# Minibinder variants against a DUF1801 domain-containing protein

A loop tyrosine stood out among the aromatic and basic residues of this site on the DUF1801 domain-containing protein from Undibacterium. Variants of a 75-residue minibinder were each compared with the parent sequence, meaning the best design up to that step. The structures and binding effects, however reasonable they seem, were computed and not measured.

Target sequence: MENRVEQFLQDLRLTNAVCYELVQALRQQILSASNSTDETVQEEIKYGGILFAVEQAFCGIFAYANHVSLEFGEGAGLPDQFGVLEGKGKFRRHIKLTTLADIKNKHVMHYIKLAYQGL

Starting binder sequence: MFEDKDEVKKELKKFAKKLKKIFKLEKVTISYKFNKNNEIQLTVKYDGKELTVDEIEGSFLPMAEDEVIDVLEKQ

The two are predicted to dock like this:
């Protein structure tokens, strides 16, 4: 029996291959955030997406019809050096991605590291 | 992807309690709906008033809840 994350990814691959590729690319960058530490990033399917946590969640990936959103639960507190954080709420911010090039062009790894370090 | 209805109900029950405490409200009722694109709309009724927020980026319930907090604080 596949785990819940593998089932989610398999279903996404069949229904939205473009977003699937984006989600997998983002996922690998997020999982790499702990490479220089003794910590392991845990994955959980919740709210229709993948949450990433070390004791507490620090970001999540949500696929929509025409884009993928990388969400930061405390994103309003992150320095937005490159001006790419979006969101209307009090705490939550996200980065909207439509192409693989957006991962580099919107400085995704910079914000992942900020969110991870803020744990 | 569609969210589990039981998860949504549990989350909204907690959120209603949170709103009552933070904003000192006597009665908070939250209802929701999903459209066919899996986008969530929250409707919050409190003390004879009503607030509706739309999450147009899909079914991410905590983002819609975060918007509710922001709107209530600005009142």
């Amino acid at each position: 029996m596949e785990n819940r994350v593998e089932q989610f990814l398999q279903d996404l691959r069949l229904t939205n291959a473009v977003c699937y590729e984006l989600v997998q690319a983002l996922r690998q960058q997020i999982l790499s955030a702990s490479n220089s530490t003794d910590e392991t990033v845990q994955e959980e399917i919740k709210y229709g997406g993948i949450l990433f946590a070390v004791e507490q969640a620090f970001c999540g990936i949500f696929a929509y019809a025409n884009h993928v959103s990388l969400e930061f639960g405390e994103g309003a507190g992150l320095p937005d050096q490159f001006g790419v954080l979006e969101g209307k709420g009090k705490f939550r911010r996200h980065i909207k991605l439509t192409t693989l090039a957006d991962i580099k062009n919107k400085h995704v790894m910079h914000y992942i590291k900020l969110a991870y370090q803020g744990l | 992807m569609f969210e589990d209805k039981d998860e949504v109900k549990k989350e909204l029950k907690k959120f209603a309690k949170k709103l009552k405490k933070i904003f000192k409200l006597e009665k908070v009722t939250i209802s929701y709906k999903f459209n066919k694109n899996n986008e969530i709309q929250l409707t919050v009724k409190y003390d004879g008033k009503e607030l509706t927020v739309d999450e147009i980026e899909g079914s991410f319930l905590p983002m819609a809840e975060d918007e509710v907090i922001d709107v209530l604080e600005k009142q």

1. E11V with G58V ranked far worse than the starting design. Binder Glu11, in the first helix, had only grazed target Tyr47, and the binder's loop residue Gly58 had only grazed target Tyr64. The variant had no reliable pose, and such light contacts did not explain so large a drop.

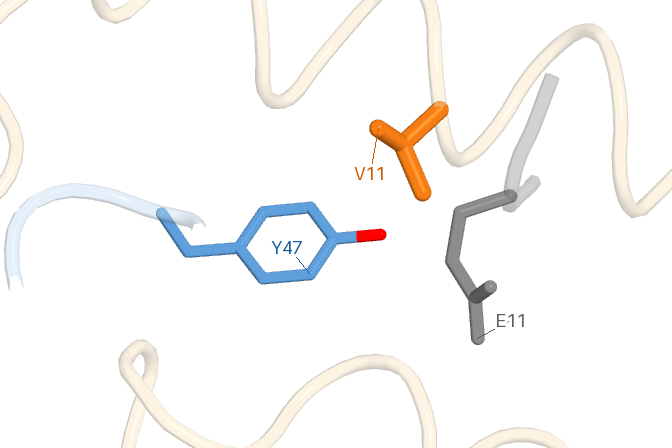
E11V beside target Tyr47, with the old side chain in gray, the new one in orange and target residues in blue. Throughout, dashed lines are the polar contacts of just the one model drawn; the text goes by what most predictions agree on, which may be fewer bonds.

2. P62E ranked lower. Binder Pro62, early in the second helix, had rested against target Tyr47 and Arg92, and the variant could not be placed with confidence. A compact, nonpolar ring probably suited that surface better than a flexible acid.

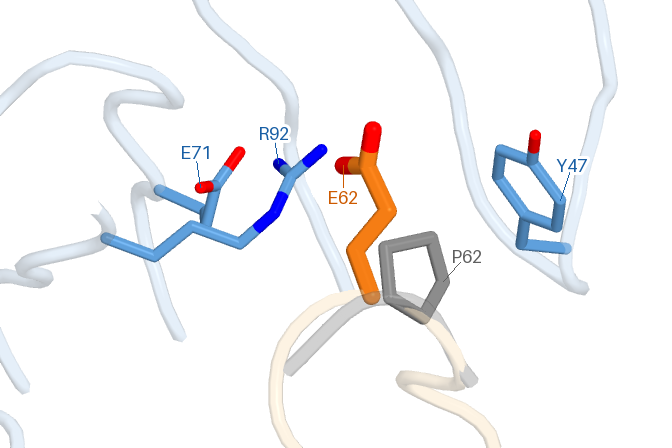
P62E overlaid on the earlier pose, with target Tyr47, Glu71 and Arg92.

3. E3H and D66N together made a far poorer predicted binder. Binder Glu3, in the N-terminal loop, had touched target Tyr47. Binder Asp66, in the second helix, had lain against the target's Gly89–Arg92 loop and hydrogen-bonded to its backbone at Lys90, Phe91 and Arg92. No dependable pose emerged, and either substitution could have been responsible.

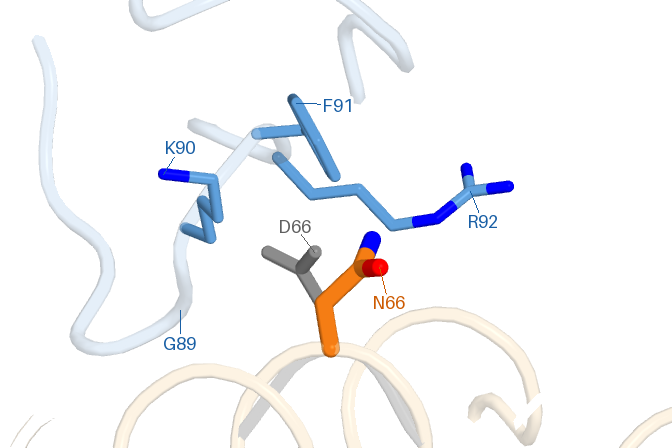
D66N overlaid on the earlier pose, with target Gly89, Lys90, Phe91 and Arg92.

4. E7S was predicted to diminish binding greatly. Binder Glu7 had extended from the first helix to target Lys46. The variant's placement was uncertain, but serine plausibly lacked the reach and negative charge that suited this lysine.

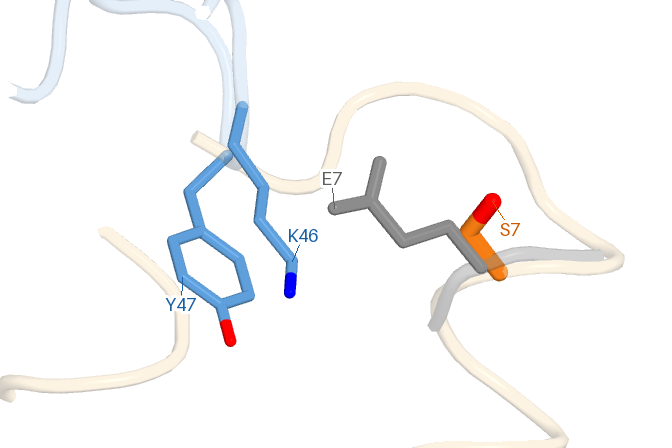
E7S overlaid on the earlier pose, with target Lys46 and Tyr47.

5. E55D with E73A ranked worse. The binder's loop residue Glu55 had no steady partner, whereas its Glu73, in the second helix, had formed a salt bridge with target Lys90. With two substitutions and no trustworthy pose, the cause remained open.

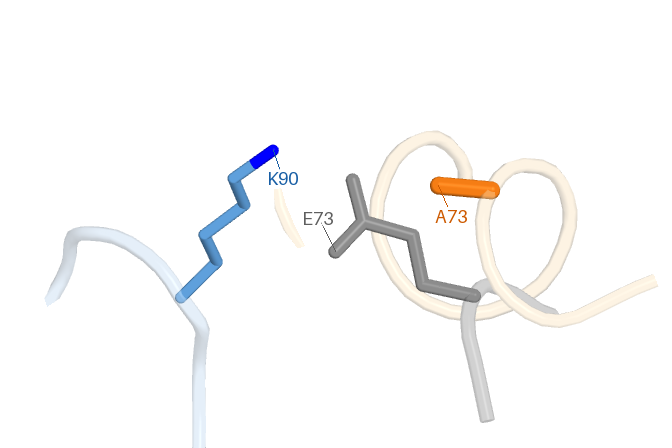
E73A beside target Lys90.

6. Pairing F60Y with E67P gave a poorer predicted binder. The binder's loop residue Phe60 had nestled among target Tyr47, Phe62, Glu71 and Arg92, while binder Glu67 had met target Lys88. Proline may have disrupted the second helix at position 67, although no reliable pose was available to check. The starting design remained the parent sequence.

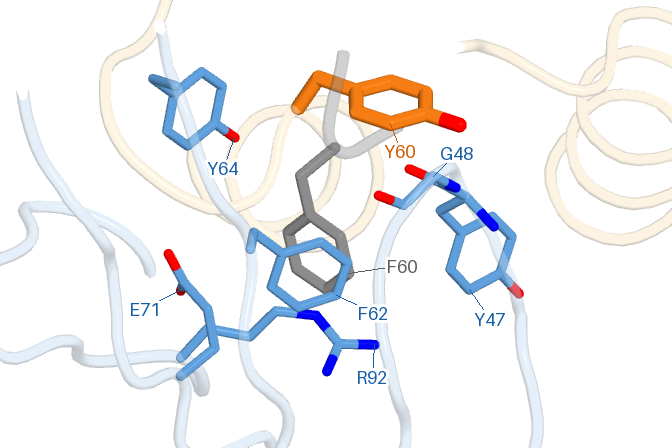
F60Y among target Tyr47, Phe62, Tyr64, Glu71 and Arg92.

7. I56K with E67I ranked far better, and both were carried forward. Binder loop position 56 made no steady contact before or after, and binder Ile67 lay against target Lys88 as the glutamate had. Nearby, binder Glu57 traded its salt bridge with target Lys96 for one with Lys88 and escaped the like charge of target Glu86. Binder Glu39 also gained contact with target Tyr64. Isoleucine may have covered the lysine's hydrocarbon stem while leaving its charge free for a new partner, but neither substitution was tested alone.

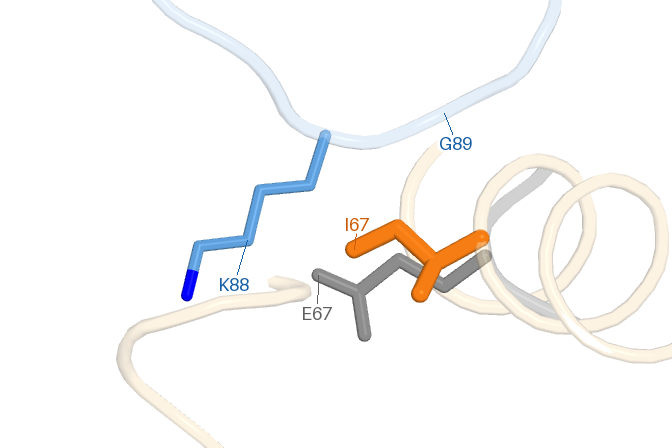
E67I beside target Lys88 and Gly89.

8. S59E with F60Y ranked lower than the new parent sequence. In the binder's loop, Glu59 kept serine's contact with target Tyr64 and added a hydrogen bond to target Ser69 and a salt bridge to target Lys96, but approached the like charge of target Glu71. Binder Tyr60 hydrogen-bonded to that same glutamate while losing target Tyr47 and Arg92. Repulsion or altered packing may have outweighed the added polar bonds.

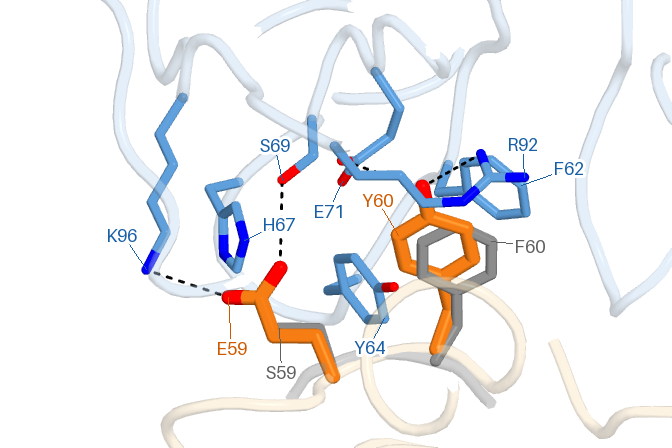
S59E and F60Y with target Phe62, Tyr64, Ser69, Glu71, Arg92 and Lys96.

9. E11A was predicted to diminish binding. In the parent sequence, binder Glu11 now leaned on target Tyr47, which alanine scarcely reached. Binder Phe60 also lost that tyrosine, although binder Glu7 gained contact with it and a hydrogen bond to its backbone. The longer side chain at position 11 probably helped enclose the ring.

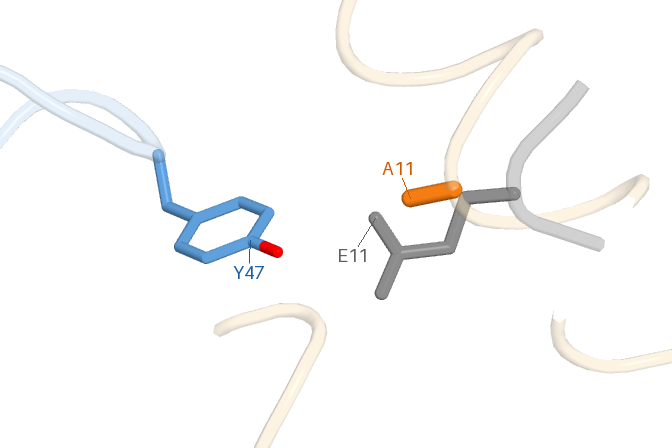
E11A beside target Tyr47.

10. E3L with F60M ranked higher and became the parent sequence. Binder Glu3 had by then no steady contact, whereas Leu3 offered a nonpolar surface to target Tyr47. Binder Met60 kept target Phe62 and Glu71 but gave up Tyr47 and Arg92. Binder Phe2 also reached target Phe8, and binder Glu7 met target Tyr47 and bonded to its backbone. Closer packing around the tyrosine may have helped, though the two substitutions' shares could not be separated.

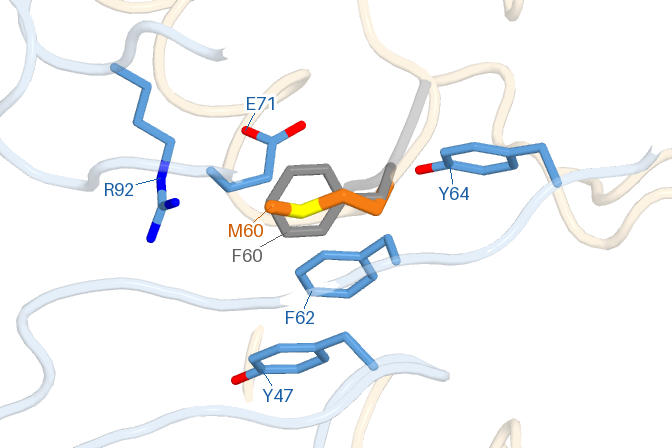
F60M among target Tyr47, Phe62, Tyr64, Glu71 and Arg92.

11. The variant carrying E7W and I69D was a far poorer predicted binder. Binder Glu7 had engaged target Lys46 and Tyr47, while binder Ile69, in the second helix, had merely brushed target Lys90. No convincing pose was found. Loss of the glutamate fitted step 4 as an explanation, but the added aspartate could also have contributed.

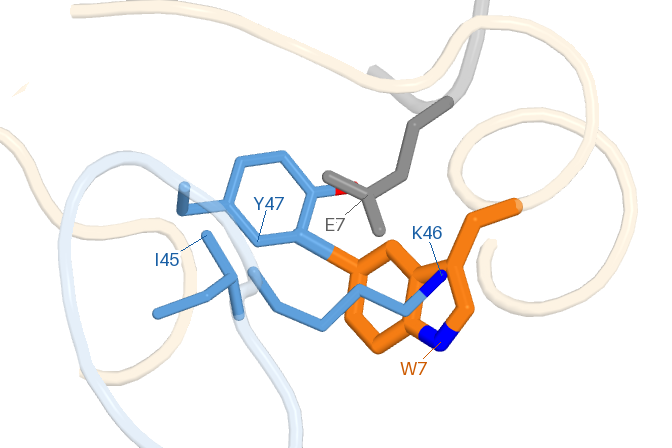
E7W beside target Ile45, Lys46 and Tyr47.

12. D66N alone ranked far lower. Binder Asp66's hydrogen bonds to the backbone of target Lys90, Phe91 and Arg92 disappeared, and the binder took a different pose, with Asn66 bonded to the backbone of target Thr15. A carboxylate can accept hydrogen bonds from backbone NH groups through both oxygens, and a neutral amide of similar size apparently could not replace it. This substitution may also have sufficed for the drop in step 3.

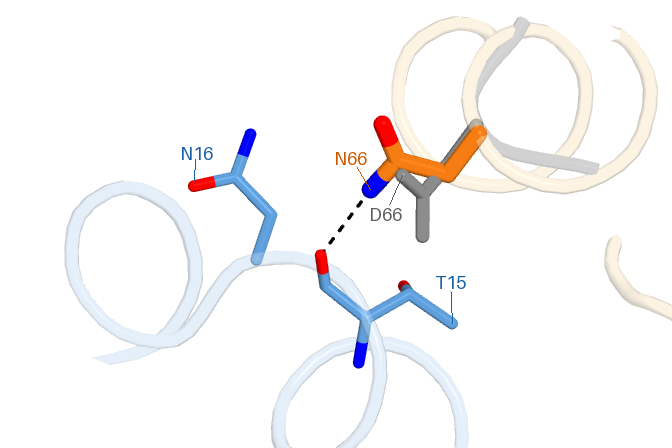
D66N with target Thr15 and Asn16, the earlier binder overlaid on the variant's pose.

13. M60S was predicted to boost binding and was kept. Binder Ser60 still touched target Phe62, and it hydrogen-bonded to target Glu71, which methionine had only rested against. Its backbone also bonded to target Tyr64, and binder Met63 gained contact with target Glu71 and Arg92. The small hydroxyl side chain seemed to satisfy the acid while making room for its neighbour.

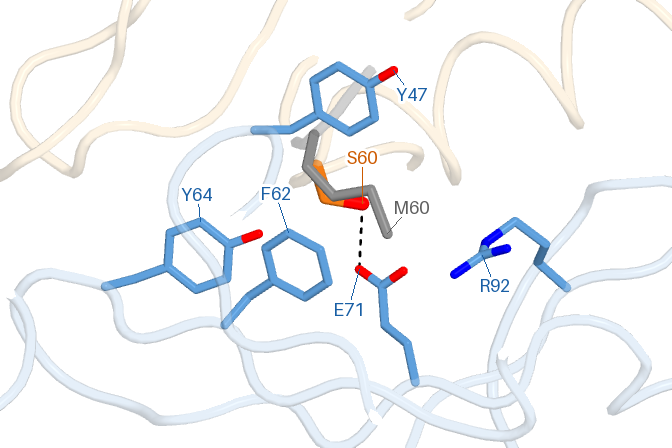
M60S among target Tyr47, Phe62, Tyr64, Glu71 and Arg92.

14. E73L ranked about the same and was not adopted. Binder Leu73 stayed against target Lys90 without the glutamate's salt bridge, suggesting that the charge pair was dispensable as long as packing remained.

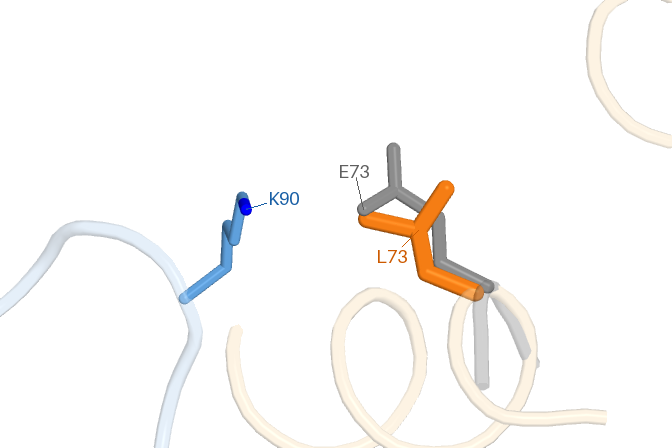
E73L beside target Lys90.

15. Together, E7M and P62Y ranked far worse. Binder Met7 still touched target Tyr47 but lost both the bond to its backbone and the contact with target Lys46. Binder Tyr62 kept proline's partners and added target Phe62, while binder Ser60 lost that phenylalanine and binder Ser59 lost target Tyr64. The missing carboxylate, crowding by the larger ring, or both could have been the cause.

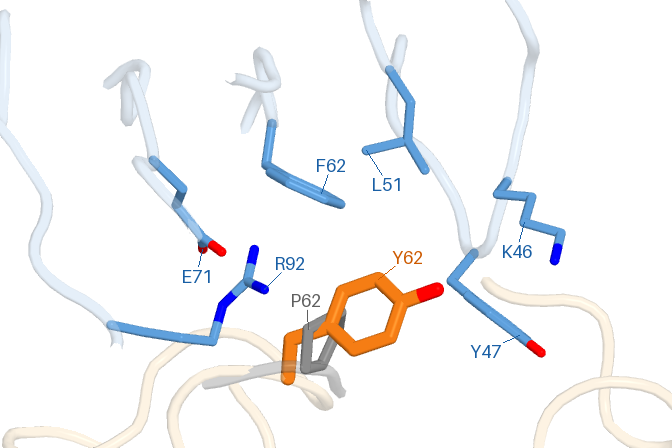
P62Y among target Lys46, Tyr47, Leu51, Phe62, Glu71 and Arg92.

16. L3N with S59M left predicted binding essentially unchanged, so the parent sequence stayed. Binder Asn3 replaced leucine's contact with target Tyr47 by a hydrogen bond to the backbone of target Gly48. Binder Met59 only skimmed target Tyr64, where serine had sat closer. Binder Glu57 also lost its salt bridge, and binder Met63 lost target Arg92. The gain and losses may have cancelled.

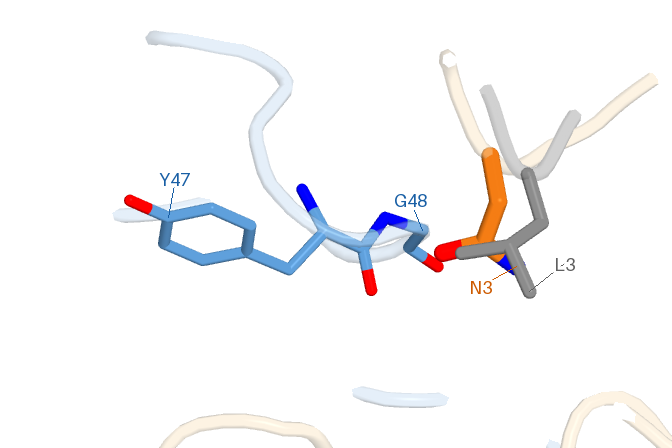
L3N beside target Tyr47 and Gly48.

17. N37W ranked roughly level with the parent sequence and was set aside. At this binder loop position, asparagine and tryptophan both touched target Ala65, and the extra bulk found no new partner.

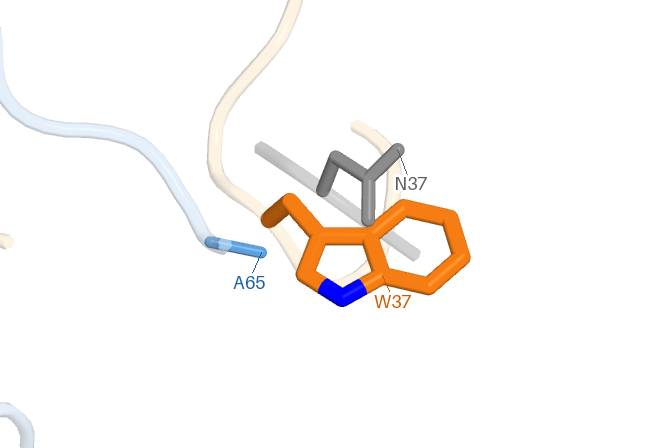
N37W beside target Ala65.

18. I67D made a poorer predicted binder. Binder Asp67 hydrogen-bonded to the backbone of target Gly89 but gave up isoleucine's contact with target Lys88, and binder Ser59 lost target Tyr64. In keeping with step 7, nonpolar packing appeared to suit this position better than an acid, despite the adjacent lysine.

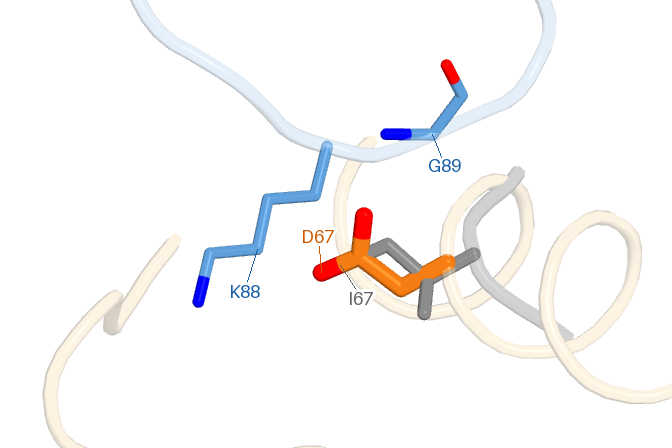
I67D beside target Lys88 and Gly89.

The best design overall came from step 13. It carried E3L, I56K, F60S and E67I, ranked far higher than the start and had a confidently predicted interface.

Final binder sequence: MFLDKDEVKKELKKFAKKLKKIFKLEKVTISYKFNKNNEIQLTVKYDGKELTVDEKEGSSLPMAEDIVIDVLEKQ

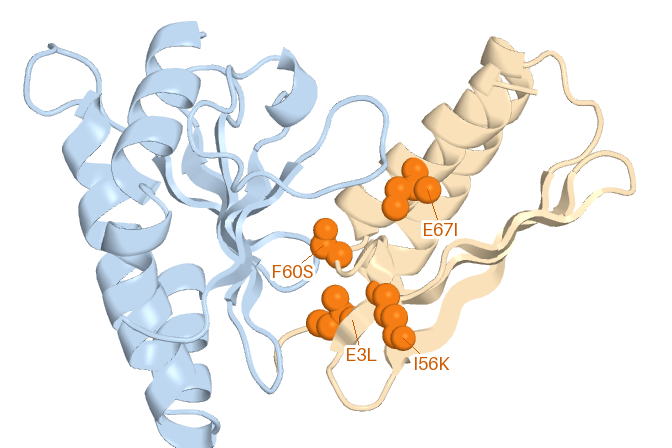
The final complex, with the target in pale blue, the binder in pale orange and side chains that differ from the start as orange spheres.

The predictions favored a binder that held two target regions at once. The target's Gly89–Arg92 loop called for an aspartate at binder position 66 to bond to its backbone. Target Lys46 and Tyr47 called for a glutamate at binder position 7, with binder Glu11 and Pro62 helping to surround the tyrosine. Between these regions, the predictions preferred a small hydrogen-bonding serine at binder position 60, facing target Glu71, and a nonpolar isoleucine at 67, against target Lys88. Binder positions 37 and 73 tolerated hydrophobic replacements, and 3 and 59 tolerated a joint change.

The clearest substitutions to avoid were those that removed the acid at binder position 7 or 66, followed by shortening position 11 or placing an acid at 62 or 67. Tyrosine at 60 or 62 and proline at 67 appeared only in lower-ranked pairs, so the case against them was less certain. An added hydrogen bond or salt bridge did not reliably improve predicted binding when it came at the cost of packing.